# Side-chain choices in a minibinder against a HIT family protein

The target is a HIT family protein: MTDCPFCQMKDTIFENELAQAFYDAYPVSEGHMLITPKRHVSSYFEMTKAERKAIEELLDLSKDNLTDKFHAEAYNIGINVGKAAGQTVFHCHVHLIPRHQGDVKNPTGGVRGVIPEKQNYR

The starting minibinder is: NMTPEERYEYHLMWYLYYRYLYEKNRGMRQAAIAKGTPESLRVAKHLLRIMGRIADFIEEEAALVAQAAREIRRQQQ

The predicted pose of the binder on its target:
């Protein structure tokens, strides 16, 4: 557990009884946040219902904070579950990525871009 | 099974942690209220709900600390 970067977070922005929220050390946009369970569990699908509710609560809270602080106009929310989906830290973390009009040329499709040639569905 | 001394330390640790968490959320809520934007007021509302559940946990841990303390005193008599 001491090797996991998310098990010993010291400077979280938001925290409830089962979850924590903090800024990503490698943000893709200003204000990019991670929301994680406090318990070391690798897969979203292995979290308890209580942990999922705790994460949902911090997602709502973090979204309002990002709108307030960074004037975010939109959001992408995503979870990489498993190495084949690009998970590199095996402590489940939900990405909350704030977006602004014009931050990329062609944003249509959003998270479909995990398969880059499929982002534009037509 | 934990001894009464172990249960005392365990629940005292959680009591102190929930006290810290409560005060952290309370401070952030006060700042959000002071800012007063629609978004910051929604942040304050979220924080209030979190604080309510944490207060329940504080009460539960305090009772368990008191129970363990009574068991320790009984063993010393």
């Amino acid at each position: 557990m001491t090797d996991c970067p998310f098990c010993q977070m010291k400077d979280t922005i938001f925290e409830n009884e089962l979850a924590q929220a903090f800024y990503d050390a490698y943000p893709v946009s200003e204000g990019h946040m991670l929301i994680t369970p406090k318990r070391h569990v690798s897969s979203y699908f292995e979290m308890t219902k209580a942990e999922r509710k705790a994460i949902e609560e911090l997602l709502d809270l973090s979204k309002d904070n990002l709108t307030d602080k960074f004037h975010a106009e939109a959001y992408n929310i995503g979870i990489n579950v498993g190495k084949a989906a690009g998970q590199t830290v095996f402590h489940c973390h939900v990405h909350l990525i704030p977006r602004h009009q014009g931050d990329v040329k062609n944003p249509t499709g959003g998270v479909r871009g995990v398969i880059p040639e499929k982002q534009n569905y037509r | 099974n934990m001894t009464p001394e172990e249960r005392y330390e365990y629940h005292l640790m959680w009591y102190l942690y929930y006290r810290y968490l409560y005060e952290k959320n309370r401070g952030m809520r006060q700042a959000a209220i002071a800012k007063g934007t629609p978004e910051s007021l929604r942040v304050a509302k979220h924080l209030l709900r979190i604080m309510g559940r944490i207060a329940d946990f504080i009460e539960e841990e305090a009772a368990l600390v008191a129970q363990a303390a009574r068991e320790i005193r009984r063993q010393q008599q």

All structures here are computer models, and every effect on binding is predicted from them rather than measured.

1. What happens when the starting binder takes L21N and E39R together? The result is a large predicted loss, and the starting design remains the current lead. Binder L21, in helix 1, rests against target E15 and N16, while binder E39, in helix 2, lies against target T67 and D68. Arginine looks a natural partner for the acidic D68, yet the variant has no reliable bound pose. Losing the leucine's nonpolar surface may outweigh any improvement in charge, but this trial cannot separate the mutations.

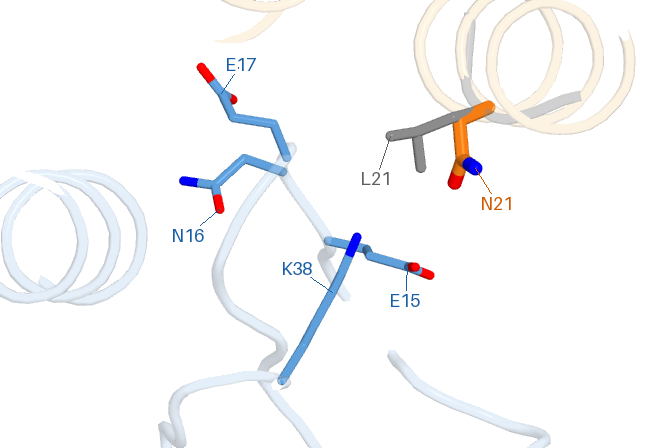
Binder L21N near target E15, N16, E17 and K38, with the variant overlaid on the earlier pose, the old side chain gray, the new one orange and target residues blue. Each close-up shows one of several predicted models, with close polar atoms joined by dashes; the text counts only contacts that most of the models share.

2. How does the binder fare with E39S and R42Y? This pair brings a large predicted loss. Serine removes the negative charge beside target D68, but offers less surface to T67 and D68. Binder R42, although near the like charge of target K63, lies against target D64 and forms a salt bridge with it, which tyrosine cannot do. The variant's placement is uncertain, so the missing bridge is only a plausible cause.

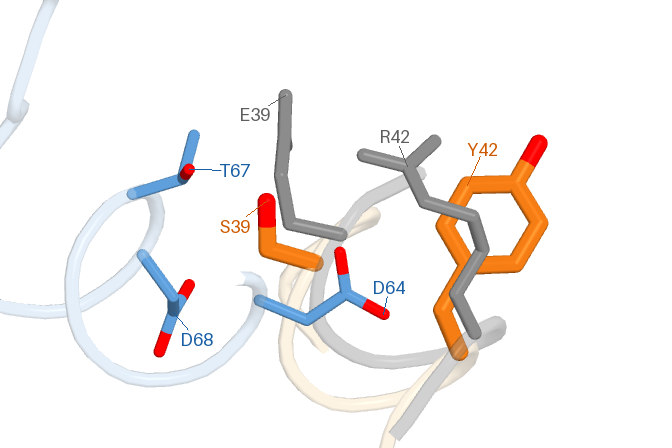
Binder E39S and R42Y with target D64, T67 and D68.

3. What about Y17R in helix 1 with H46I in helix 2? They give a predicted gain, and both enter the current lead. Binder Y17 hydrogen-bonds to target E15 and K38, whereas arginine makes a salt bridge with E15 and sits near the positive K38. At binder position 46, isoleucine gives up histidine's hydrogen bond to target D64, keeps the packing against D60 and L61, and adds E57. It probably suits a surface formed by a leucine and the carbon stems of acidic side chains. Elsewhere, binder R53 settles against target E17, and binder V43 loses touch with target N65. This trial alone cannot credit either mutation.

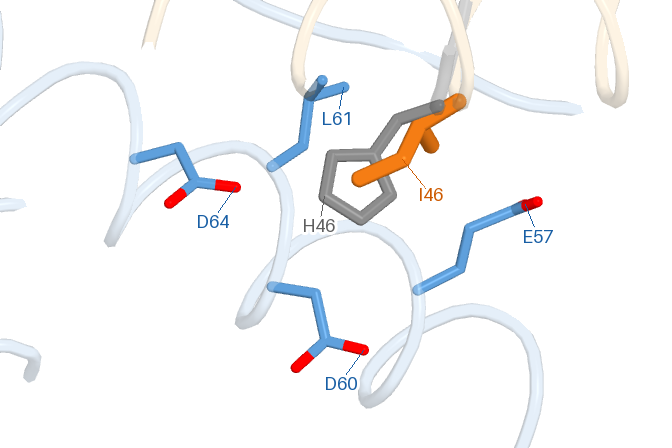
Binder H46I with target E57, D60, L61 and D64.

4. What does V43Q do on its own? It causes a large predicted loss. Binder V43 sits against L61 and D64 on a target helix, and with glutamine no dependable complex emerges. A likely reason is that the polar amide must shed water beside the leucine without finding hydrogen bonds to repay the cost.

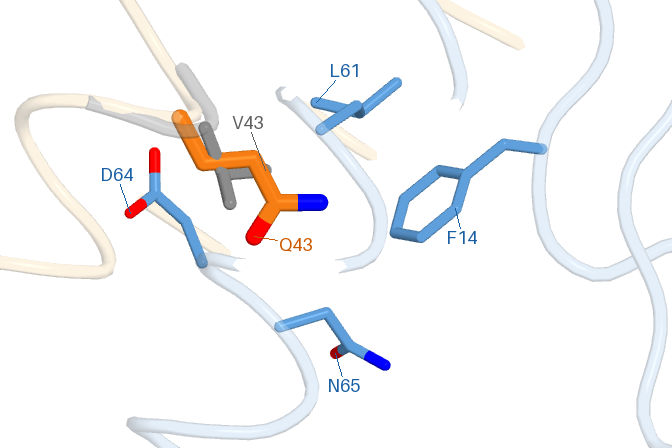
Binder V43Q, overlaid on the earlier pose, with target F14, L61, D64 and N65.

5. How does the interface respond to I46W? A large predicted loss follows. Binder I46 fits against target E57, D60 and L61, while the tryptophan variant cannot be placed with confidence. Both side chains are hydrophobic, which points to size and shape: the broad, rigid indole may hold the helices apart.

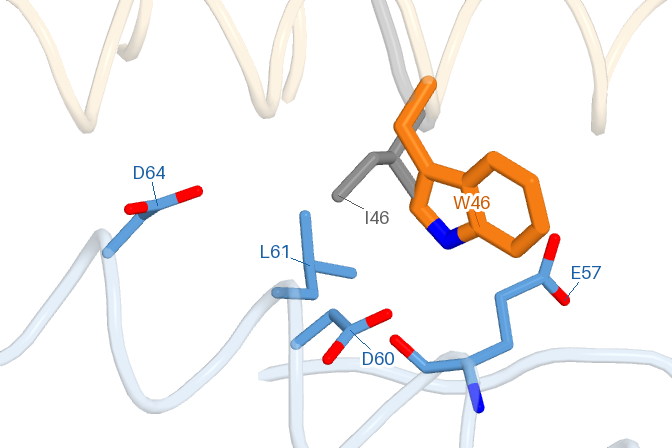
Binder I46W, superimposed on the earlier pose, with target E57, D60, L61 and D64.

6. And if helix 1 takes L21Y? The predicted loss is large. Binder L21 covers target E15 and N16, where a strand runs into a loop, and tyrosine leaves the binding geometry unresolved. Its longer, flatter side chain may not fit there. A need for a medium-sized aliphatic residue would also agree with the asparagine result in trial 1.

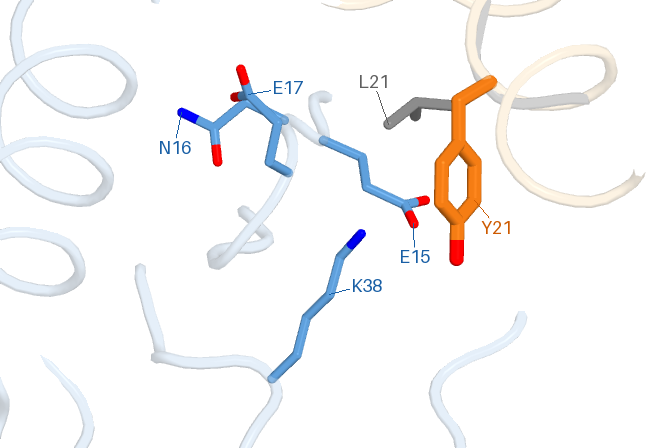
Binder L21Y, overlaid on the earlier pose, with target E15, N16, E17 and K38.

7. What should we expect from I46E with R53M? Together they produce a large predicted loss, with no trustworthy pose. Binder I46 touches target E57, D60 and L61, so glutamate would bring a negative charge among acids. Binder R53 forms salt bridges with target E17 and E57, which neutral methionine cannot keep. Either mutation could account for the result on so acidic a surface.

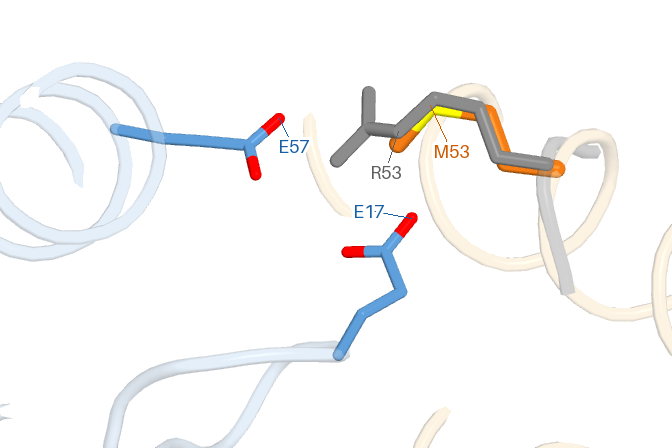
Binder R53M, set onto the earlier pose, with target E17 and E57.

8. Suppose L21Y is paired with E39K: what then? The outcome is a large predicted loss against the current lead. Binder L21 contacts target E15 and N16, and binder E39 now contacts target D64, T67 and D68; the variant has no clear placement. Since L21Y is damaging alone, we learn only that a lysine facing those acids does not rescue it.

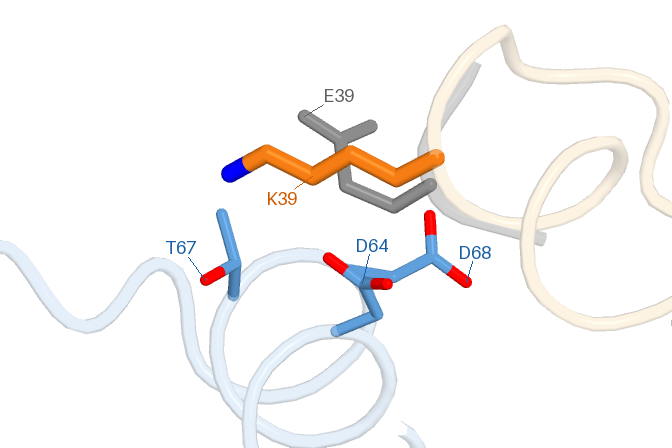
Binder E39K, overlaid on the earlier pose, with target D64, T67 and D68.

9. Where do K24H and I46L take the design? They lead to a large predicted loss and an uncertain pose. Binder K24 hydrogen-bonds to target T12, including its backbone, and forms a salt bridge with target E15. Histidine is shorter and mostly neutral, so it may manage neither. Leucine matches binder I46 in size but branches differently, which could alter the fit against target E57, D60 and L61. Their separate effects are unknown.

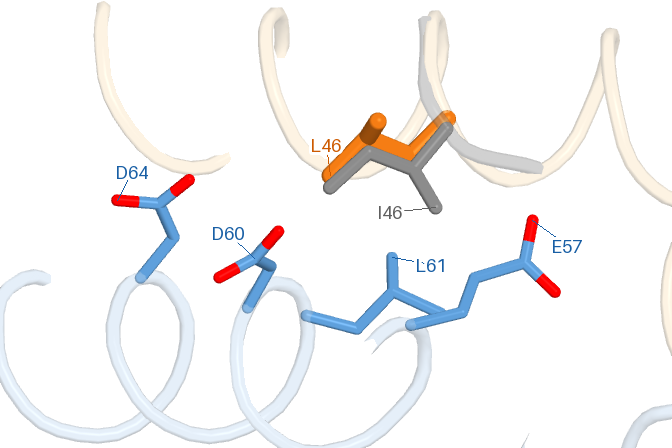
Binder I46L with target E57, D60, L61 and D64.

10. What comes of E39D, which keeps the charge and removes one methylene group? It brings a large predicted loss, and the complex can no longer be modelled reliably. Binder E39 lies along target D64, T67 and D68 despite the like charge of D68. Perhaps glutamate's length supplies packing while letting its carboxylate turn away, though the contacts do not fully explain so large an effect.

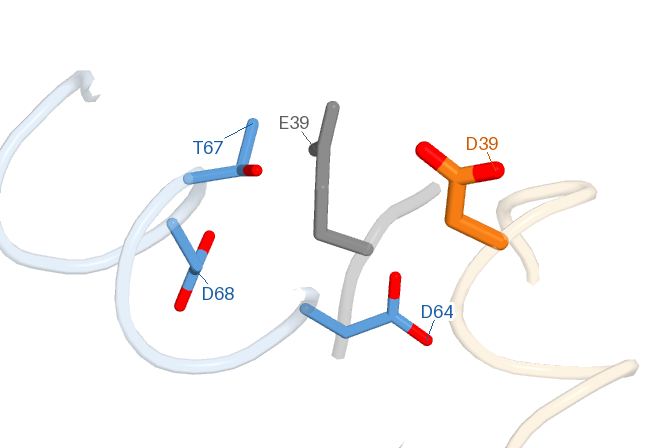
Binder E39D with target D64, T67 and D68.

11. How does V43M compare with the current lead? It yields a predicted gain and is carried forward. Valine touches target L61 and D64; methionine keeps these and also reaches target F14 and N65, although binder R53 stops packing against target E17. The flexible, nonpolar chain seems to fill the space between the target's helix and strand. Glutamine has similar reach and fares badly in trial 4, so length appears to help only with suitable chemistry.

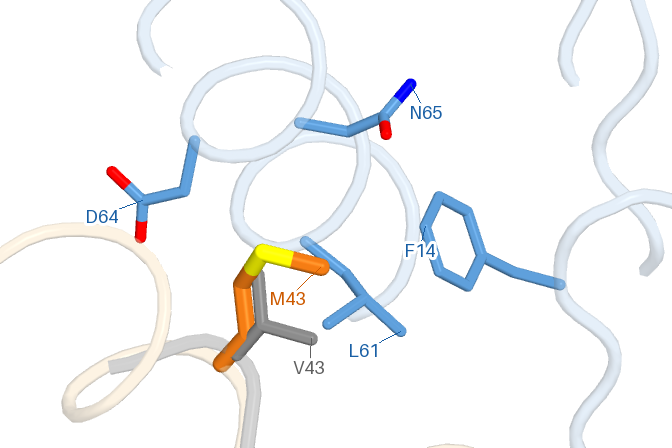
Binder V43M with target F14, L61, D64 and N65.

12. What is the effect of R17K together with I50R? We see a large predicted loss, without a convincing bound arrangement. In the current lead's model, binder R17 sits near the like charge of target K38, and lysine keeps that charge. Binder I50 nestles against target N16 and E57. Arginine could in principle pair with E57, but may be too long and polar for this spot. That makes I50R the likelier culprit, though it is not tested alone.

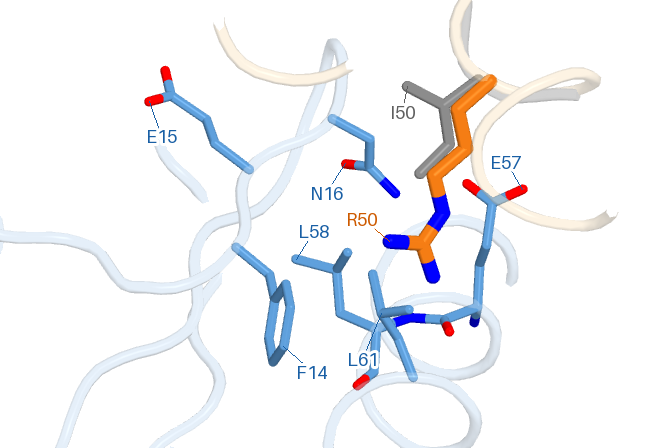
Binder I50R, superimposed on the earlier pose, with target F14, E15, N16, E57, L58 and L61.

13. What follows from F57L and I72V, both in helix 2? The answer is a predicted gain, and both join the current lead. Binder F57 leans on target E17, which leucine only grazes, and binder position 72 makes no lasting target contact with either side chain. Binder R53 regains its packing against target E17, perhaps because a smaller neighbour leaves it room. The contacts give no firm explanation, and the credit stays with the pair.

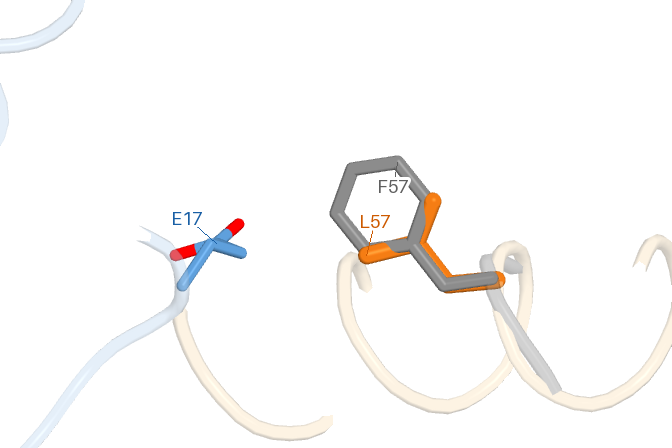
Binder F57L with target E17.

14. How do R17D and K24R play out? They give a large predicted loss. In the current lead, binder R17 has a salt bridge with target E15, and binder K24 hydrogen-bonds to the backbone of target T12. Neither replacement holds a stable contact. Packing also disappears between binder M43 and target N65, and between binder R53 and target E17. Aspartate may be repelled by E15, and arginine's broad tip may not fit where lysine's does.

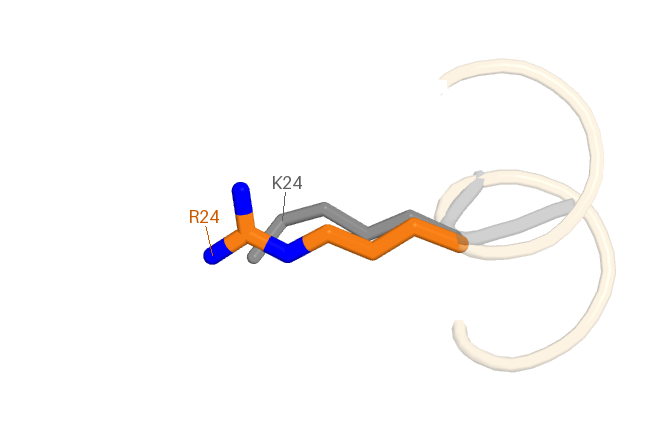
Binder K24R, with the old binder overlaid on the new pose and no target residue near enough to draw.

15. What if R17Y restores the starting residue? The prediction is essentially unchanged, and the current lead keeps arginine. Tyrosine trades the salt bridge with target E15, and the like charge near target K38, for hydrogen bonds to both. These arrangements seem about equally useful. That suggests H46I supplies the gain in trial 3, although the surrounding sequence now differs.

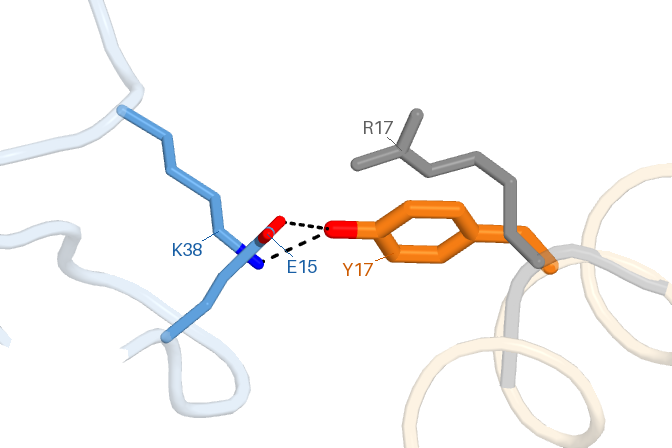
Binder R17Y with target E15 and K38.

16. What does K24L do by itself? It incurs a large predicted loss and leaves the pose in doubt. Binder K24 donates a hydrogen bond to the backbone of target T12, which leucine's side chain cannot do. Since the histidine and arginine variants also lose, albeit alongside other mutations, lysine's particular reach and compact charged tip may be what matters.

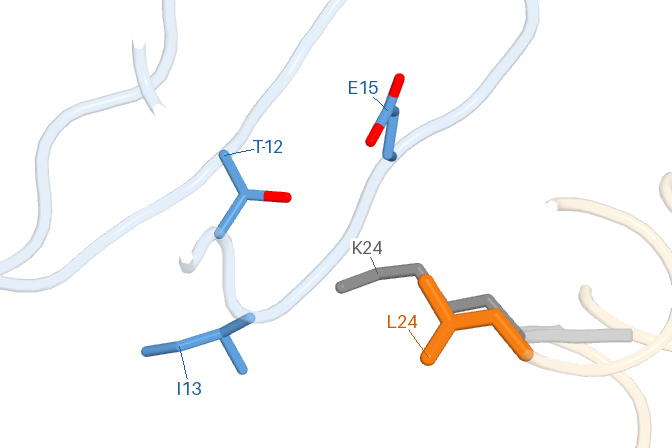
Binder K24L, overlaid on the earlier pose, with target T12, I13 and E15.

The best design is that of trial 13, which carries Y17R, V43M, H46I, F57L and I72V and shows a large predicted gain over the start, with a confidently modelled interface. Its sequence is: NMTPEERYEYHLMWYLRYRYLYEKNRGMRQAAIAKGTPESLRMAKILLRIMGRIADLIEEEAALVAQAAREVRRQQQ

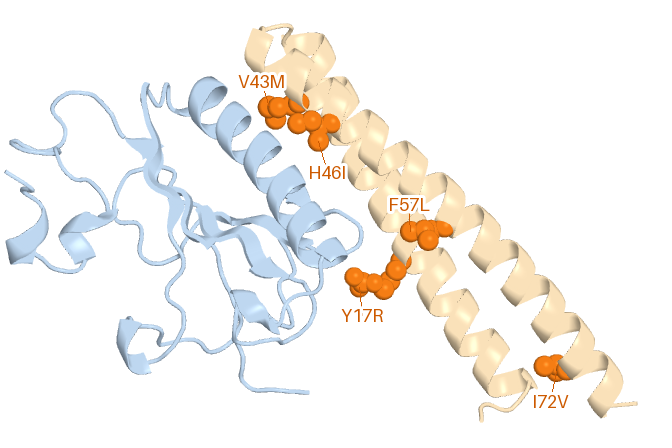
The whole final complex, with the target pale blue, the binder pale orange and the side chains that differ from the start as orange spheres.

What, then, does this target want from a binder? The predictions favor a closely fitted nonpolar centre around target F14 and L61. Binder M43 spans both, M28 and L47 pack alongside, and I46 and I50 continue the surface toward target E57. Methionine at binder position 43 has the most direct support. A polar amide there is disfavored, as is a bulky ring at position 46, where even leucine appears only in a losing pair.

Along the target's strand and loops, the predictions favor binder L21 against target E15 and N16, and binder K24 at the backbone of target T12, with binder N25 bonding to the backbone of target E15. Tyrosine at binder position 21 and leucine at 24 are best avoided, while position 17 accepts arginine or tyrosine, either of which engages target E15.

At the acidic rim, the favored design keeps salt bridges from binder K35 to target D68, from binder R42 to target D64, and from binder R53 to target E17 and E57, though none is tested in isolation. Charge alone is an unreliable guide: binder E39 sits beside an acid, yet every variant replacing it shows a predicted loss. The predictions favor side chains whose length and shape fit the site as well as their chemistry does.